Nanobody design against a bacterial HicB family antitoxin

An aspartate sits on a strand at one side of this site, offering a binder both a negative charge and backbone groups for hydrogen bonding. It belongs to a HicB family antitoxin from a bacterial type II toxin-antitoxin system, and the binder is a 118-residue nanobody. All structures and binding effects described here are predictions from modelled interfaces, not measurements.

Target sequence: MTTKSRPKSLRLTAEVWKEGSMYTAYCRELDLASCGRTIEEAWNNLREVFQIFLKETSQKGTLKELLAEAGLMDQGDRIGRPEHFIGHLELPLPS

Starting nanobody: EVQLVESGGGLVQPGGSLRLSCAASGYTFQLYAQGWYRQAPGKGREFVAAIYPGGTIDYADSVKGRFTISRDNSKNTVYLQMNSLRAEDTAVYYCAAHRLGPNGERYWGQGTQVTVSS

Co-folded model of the target and the binder:
């Protein structure tokens, strides 16, 4: 049994930081967030947020437009932001 | 247009119970944090309880064990069950919806009065 090929996944950026007693997980491409008491909980909650977003926008017929507005492009086996590099830049403070 | 409409406030004796409701519209309910804040006369607005996207719940220390937040996603409604009420719980209670993250927005209802008095 064979299915016709099309993008099999959506690749997003997630970052997690602590705010008080909770962790916030955030996806900048879609401006979606969650939180949890642990990093793992916040991450899993963000996955649920993505599922809600995908379901609603697919039902409304707006998903493709919203992904394109976020700069997420068909790259063969996935939809994602092309040539996306993330890092930290450290600079000394002025004296 | 975002709308948050509180109901269920009133006058109750110390030790009594009330249940607040907040009907929400104009946004995707499950993608926002839903919460309750309160403001007593002459004081700032203080956090009471929240339920976050994905289901994590938080309470202010002053209400833990007495108040319970819950939601019904099919009705876009968040609830606050308030038990063992005390005079210091007297305040206007506001429903809030908050999109988390650096670009987050916060929306408020108009409030419902809760008065705990003998």
């Amino acid at each position: 049994m064979t299915t016709k090929s099309r993008p099999k996944s959506l690749r997003l950026t997630a970052e997690v930081w602590k705010e008080g007693s909770m962790y916030t997980a955030y996806c900048r491409e879609l401006d979606l967030a969650s939180c949890g008491r642990t990093i793992e909980e916040a991450w899993n909650n963000l996955r649920e947020v993505f599922q809600i977003f995908l379901k609603e926008t697919s039902q409304k017929g707006t998903l493709k437009e919203l992904l394109a507005e976020a700069g997420l492009m068909d790259q063969g086996d996935r939809i994602g932001r092309p040539e996306h590099f993330i890092g930290h830049l450290e600079l000394p403070l002025p004296s | 247009e975002v709308q948050l409409v509180e109901s269920g406030g009133g006058l109750v004796q110390p030790g009594g119970s009330l249940r607040l409701s907040c009907a929400a519209s104009g946004y995707t309910f499950q993608l926002y944090a839903q919460g309750w804040y309160r403001q007593a006369p002459g004081k700032g607005r203080e956090f009471v309880a929240a339920i976050y996207p994905g289901g994590t719940i938080d309470y202010a220390d002053s209400v833990k064990g007495r108040f319970t937040i819950s939601r019904d996603n099919s009705k876009n409604t968040v609830y606050l069950q308030m038990n063992s009420l005390r005079a210091e719980d007297t305040a206007v209670y506001y429903c809030a919806a908050h999109r988390l993250g650096p670009n987050g927005e916060r929306y408020w209802g108009q409030g419902t009065q809760v008065t705990v008095s003998s």

Numbering runs sequentially along each chain rather than by an antibody scheme. The aspartate is the target's D31, in a strand that continues to G36 and lies beside a helix carrying E41, N45, V49, I52 and E56. The binder's CDR1 meets the far end of that helix, CDR2 spans helix and strands, and CDR3 lies by the aspartate. Each variant is built on and compared with the parent sequence, meaning the best design so far, and every swap is in the binder.

1. The variant combines G54K in CDR2 with P102F in CDR3. The glycine only grazes the target's N45 and E48, while the proline rests against the target's Y26. With both swaps introduced, predicted affinity falls sharply, and the model finds no reliable binding mode. Lysine may be too large for a spot so near the helix, or losing proline may loosen CDR3, but the pair cannot be separated.

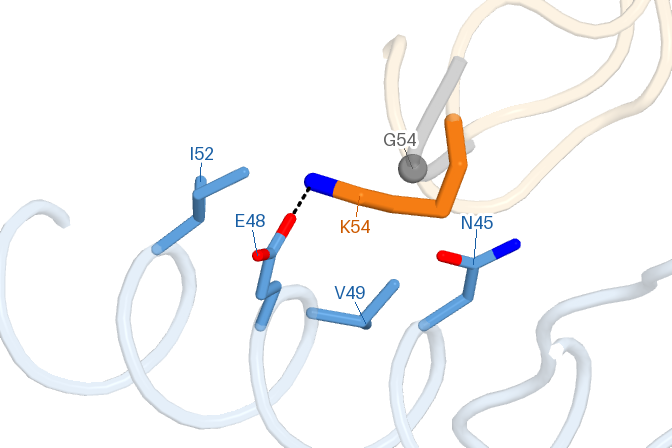
G54K beside the target's N45, E48, V49 and I52, with the old side chain gray, the new one orange and target residues blue. Here and below, any dashes link polar atoms that lie close in one sampled model; some don't hold up in repeat predictions, and the text doesn't count them.

2. T56N replaces a CDR2 threonine that contacts the target's M22 and G36 and hydrogen bonds to its E41 and N45. The binder with this swap is a weaker predicted hit than the parent sequence. Its placement is too uncertain to read contacts from. Asparagine can also hydrogen bond, so threonine's compact, branched shape may matter as much as its polarity.

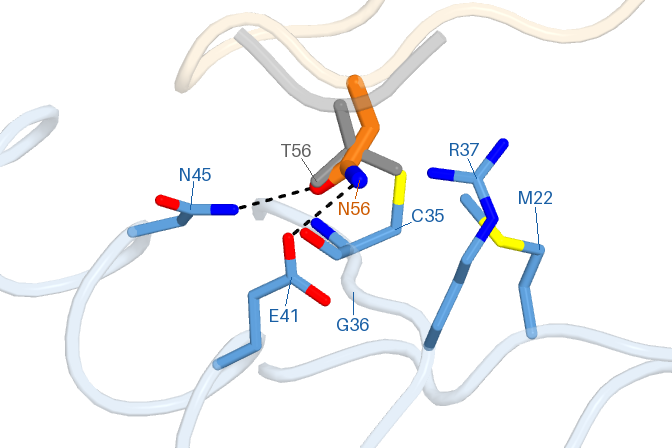
T56N among the target's M22, G36, E41 and N45.

3. L31M changes a CDR1 leucine lying against the target's V49 and I52, and P102R changes the proline next to the target's Y26. Edited this way, the binder is expected to bind more strongly. Methionine keeps the contact with I52 and reaches the target's F53. Arginine stays against Y26 and makes a backbone hydrogen bond to the target's D31, despite coming near the positive charge of the target's R28. Elsewhere, the binder's P53 settles on the target's V49 and gains a backbone bond to its S34, the binder's N103 gains one to D31, and the binder's L100 leaves the target's C35. Flexible methionine plausibly suits the hydrophobic helix face, and replacing proline frees a backbone NH, though neither swap can claim the gain alone. Both carry forward.

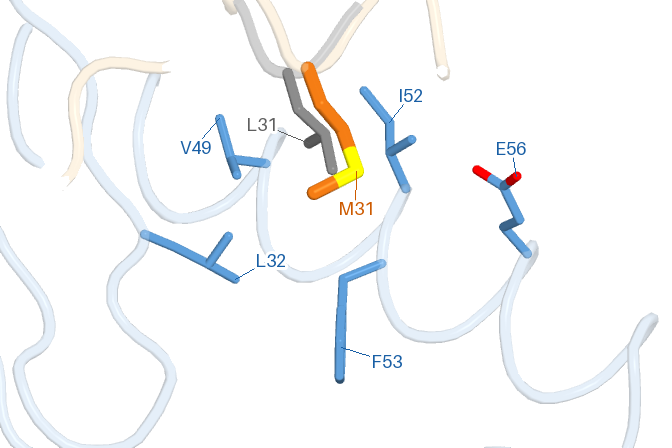
L31M near the target's V49, I52 and F53.

4. Y52T and P53N alter neighbouring CDR2 residues. The tyrosine covers the target's M22 and C35, and the proline touches the target's V49 while its backbone bonds to S34. Together the swaps greatly weaken predicted affinity. No dependable pose emerges. Removing an aromatic ring and a rigid proline at once probably costs both nonpolar contact and loop shape.

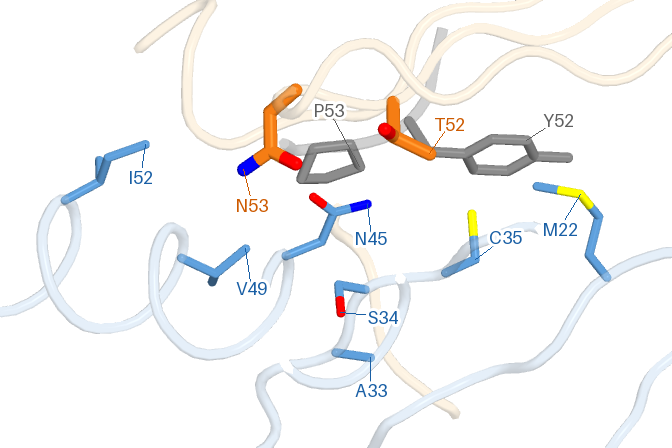
Y52T and P53N with the target's M22, S34, C35 and V49.

5. T28V in CDR1 comes with R99Y in CDR3. The threonine touches and hydrogen bonds to the target's E56, while the arginine forms a salt bridge with the target's D31 and a hydrogen bond to its backbone. This variant outperforms the parent sequence in modelled binding. Valine still lies against E56 without the hydrogen bond, and tyrosine keeps the bond to the D31 backbone without the salt bridge. The lost interactions may have been worth little, as is common when water competes for polar groups, but the contacts do not explain the gain. Both swaps join the parent sequence.

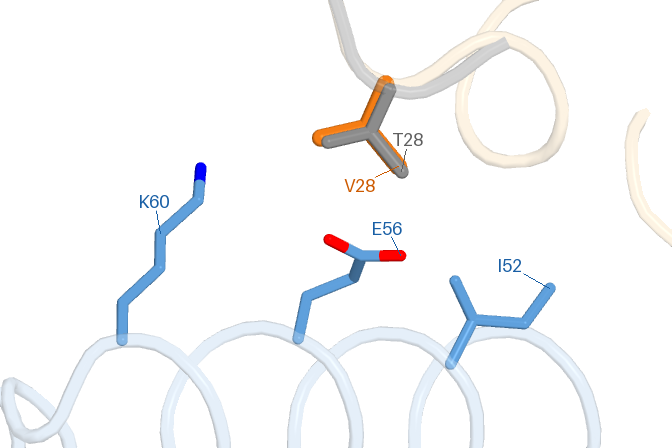
T28V near the target's I52, E56 and K60.

6. R102Q removes the charge from a CDR3 residue that sits near the target's R28 and makes a backbone hydrogen bond to its D31. With this swap present, the binder's predicted hold stays about the same. Glutamine keeps the backbone bond and ends the like-charge pairing, which suggests that the pairing costs little and that the main chain does the useful work. The parent sequence keeps arginine.

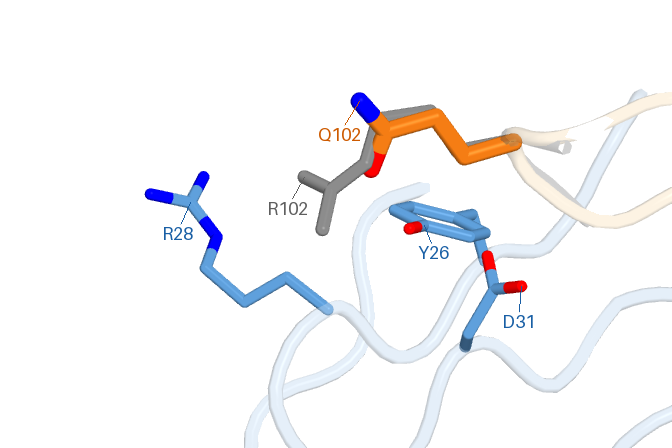
R102Q beside the target's Y26, R28 and D31.

7. G54Y puts an aromatic ring where the CDR2 glycine only brushes the target's N45 and E48. Computed affinity drops steeply. The tyrosine contacts the target's S34, N45, E48 and V49 and hydrogen bonds to the backbone of C35, but the whole binder shifts. Its P53 and L100 pick up new contacts, while its Q30 leaves the target's I52, its Y52 leaves the target's M22, and its P53 loses the bond to S34. The ring apparently makes room for itself at the expense of a better overall fit.

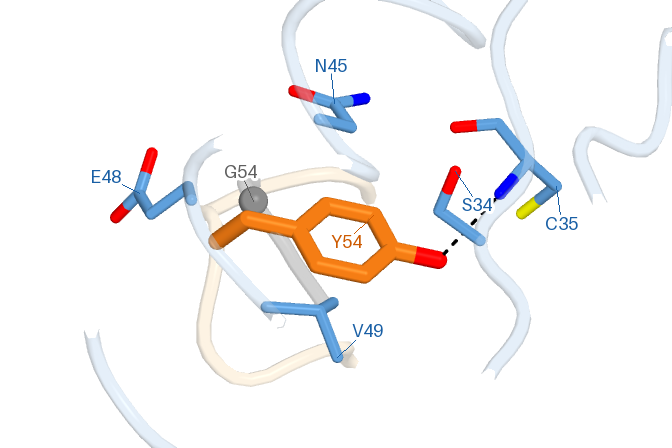
G54Y among the target's S34, C35, N45, E48 and V49.

8. P53Y replaces the CDR2 proline that rests on the target's V49 and makes a backbone bond to its S34. The resulting binder is a far weaker predicted hit than the parent sequence. The model cannot place it with confidence. Tyrosine is probably too bulky for the space between strand and helix, and it lacks proline's constraint on the loop.

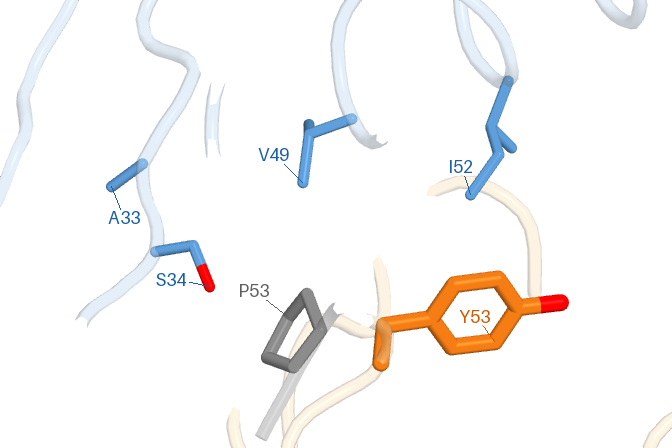
P53Y laid onto the parent sequence's pose, with the target's A33, S34, V49 and I52.

9. N103K changes a CDR3 asparagine that by now makes only glancing contact with the target's D31. With this edit, the binder is predicted to bind more strongly. Lysine makes a backbone hydrogen bond to D31, and the binder's Y99 now presses against the same residue. A positive charge near an aspartate may help, but no salt bridge appears, so better seating of the loop is at least as likely a cause. N103K carries forward.

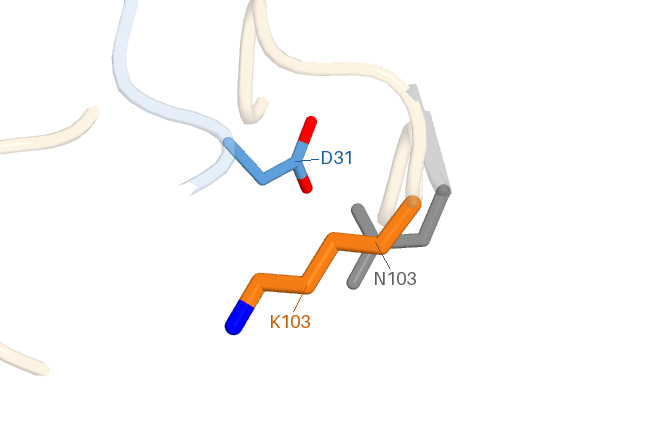
N103K next to the target's D31.

10. G54S is paired with Y99S. The glycine lies just within reach of the target's N45 and E48, and the tyrosine contacts the target's D31 and bonds to its backbone. The pair severely weakens predicted affinity and leaves no trustworthy pose. Serine at 99 is probably too short to stand in for tyrosine, and even a small side chain at 54 may disturb the turn. Either could be responsible.

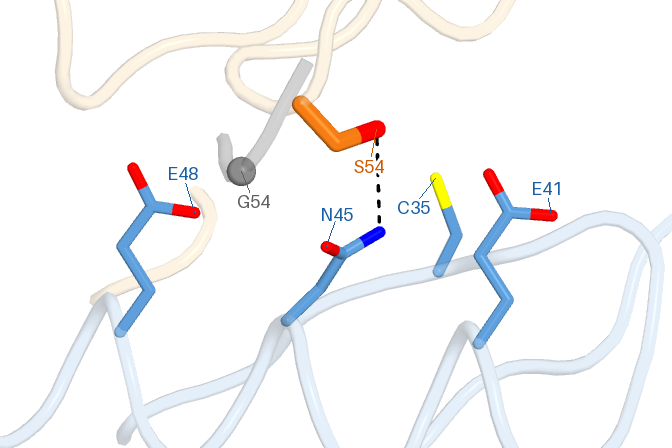
G54S near the target's C35, E41, N45 and E48.

11. T56N is now made in the current parent sequence, where the threonine contacts the target's G36 and E41 and hydrogen bonds to E41 and N45. The variant falls far short of the parent sequence in modelled binding. Asparagine keeps both hydrogen bonds, but it touches the target's M22 in place of G36, and the binder's P53 loses its bond to the target's S34. Matching the polar partners seems insufficient when a different shape unsettles CDR2.

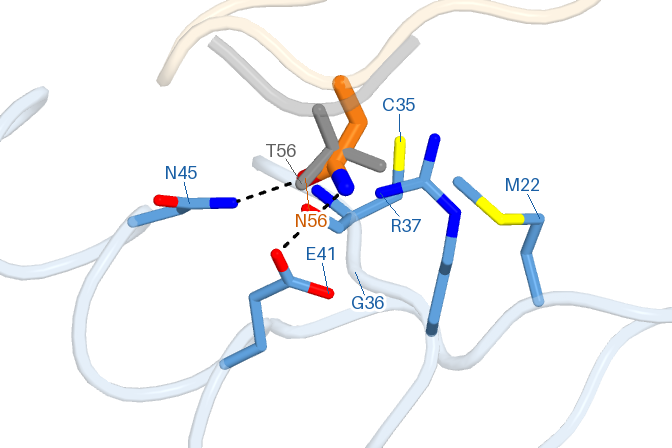
T56N with the target's M22, G36, R37, E41 and N45.

12. V28D changes the CDR1 valine lying against the target's E56, and R102N changes the arginine with a backbone bond to the target's D31. With both present, the binder's predicted hold loosens greatly. No convincing complex is found. Repulsion between the new aspartate and E56 is the likelier cause, since position 102 accepts the related glutamine, but neither swap is tested alone.

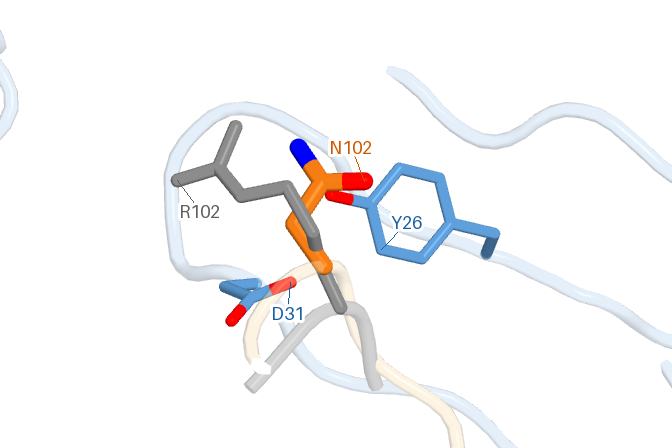
R102N beside the target's Y26 and D31.

13. I57T replaces a CDR2 isoleucine whose backbone bonds to the target's R37, and Y99R restores arginine where tyrosine lies against the target's D31 and bonds to its backbone. With these swaps introduced, predicted affinity falls. Threonine keeps the bond to R37. Arginine keeps the bond to the D31 backbone and regains the salt bridge, but gives up the ring's packing. This agrees with variant 5 in suggesting that tyrosine suits position 99, although a second swap clouds both comparisons.

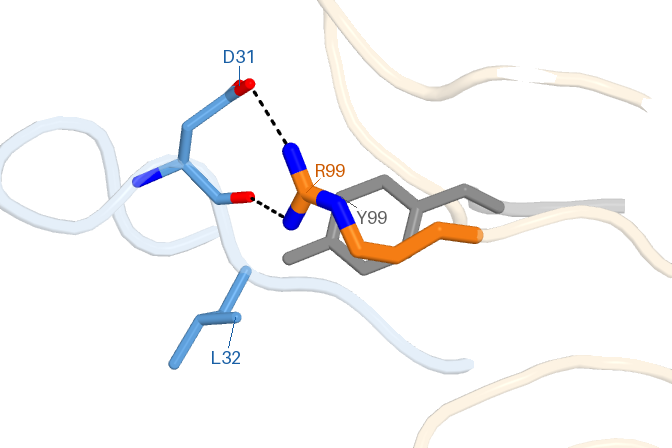
Y99R with the target's D31 and L32.

14. G101P stiffens CDR3 at a glycine that only skims the target's Y26, D31 and A33. This binder is a much weaker predicted hit than the parent sequence. Proline lies against all of those residues and L32, and the binder's R102 gains a salt bridge to D31. However, the binder's R102 and K103 lose their backbone bonds to D31, and its Y99 no longer packs there. Glycine probably permits the loop shape that those interactions require.

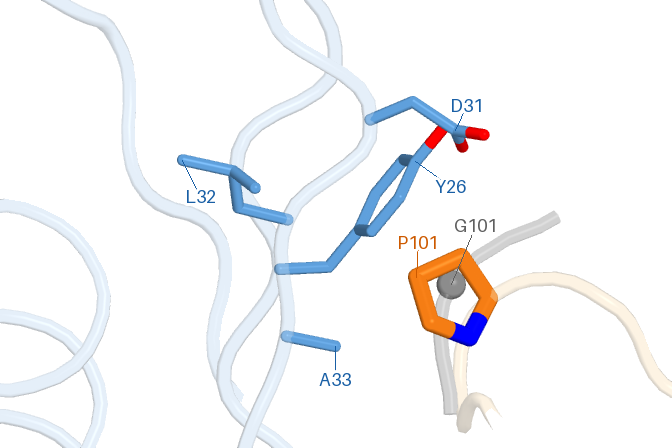
G101P against the target's Y26, D31, L32 and A33.

15. P53I and D58E both fall in CDR2. The proline contacts the target's S34 and V49 and has a backbone bond to S34, while the aspartate hardly reaches the target's R37. So edited, the binder is expected to bind far less strongly. Isoleucine moves toward the helix, touching the target's E48 and V49 and making its backbone bond to N45 instead. Glutamate remains peripheral, and the binder's T56 comes off the target's G36. Losing proline looks like the main cause, in line with variant 8, though D58E may contribute.

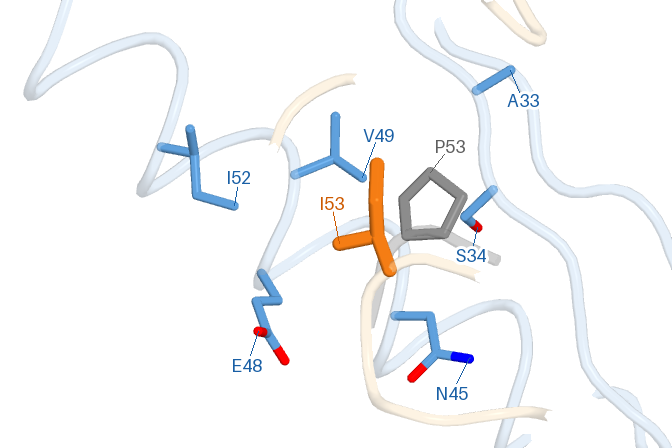
P53I among the target's S34, N45, E48 and V49.

16. T56D places a negative charge where threonine touches the target's G36 and E41 and hydrogen bonds to E41 and N45. The swap greatly weakens predicted affinity. Aspartate contacts the target's M22 and bonds to the backbone of R37, but it loses threonine's hydrogen bonds and sits close to the like charge of E41. The binder's P53 again loses its bond to the target's S34. Repulsion probably adds to the shape mismatch suggested by asparagine.

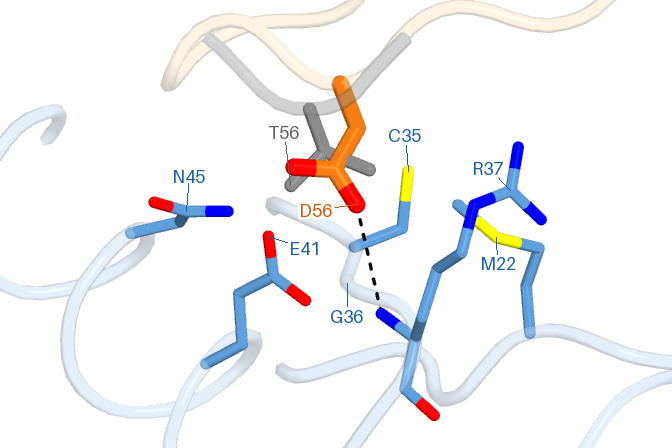
T56D among the target's M22, G36, R37, E41 and N45.

The best design is variant 9, which carries T28V, L31M, R99Y, P102R and N103K. It is predicted to bind far better than the starting nanobody, and its interface is modelled with confidence.

Final sequence: EVQLVESGGGLVQPGGSLRLSCAASGYVFQMYAQGWYRQAPGKGREFVAAIYPGGTIDYADSVKGRFTISRDNSKNTVYLQMNSLRAEDTAVYYCAAHYLGRKGERYWGQGTQVTVSS

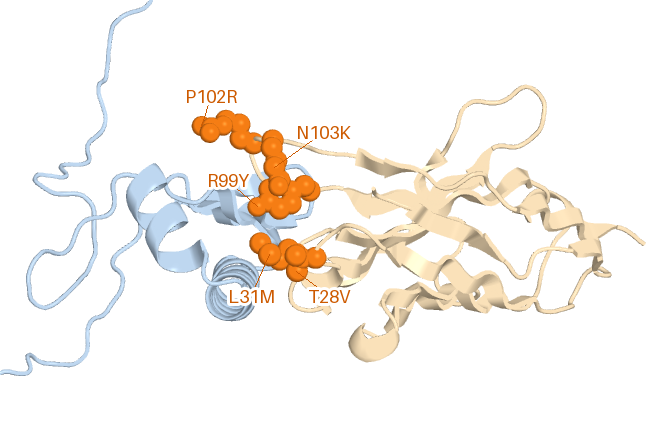
The final complex, with the target pale blue, the binder pale orange and the side chains that differ from the start as orange spheres.

Along the target's helix, the predictions favor a largely nonpolar CDR1, with the binder's M31 on the target's V49, I52 and F53, its Q30 on I52, and an uncharged V28 against E56. In CDR2 they favor the original residues: an aromatic Y52 over the target's M22 and C35, a rigid P53 at S34 and V49, a glycine at 54, and a compact T56 bonded to E41 and N45. The backbone of the binder's I57 holds the target's R37.

At the target's D31, the predictions favor hydrogen bonds involving backbone over salt bridges. The binder's Y99, R102 and K103 supply them, with a flexible G101 between and L100 on the target's A33 and S34. Position 102 takes glutamine about as well as arginine. The changes to avoid are bulk at binder positions 53 and 54, proline at 101, asparagine at 56, and acidic side chains facing the target's E41 or, less certainly, its E56.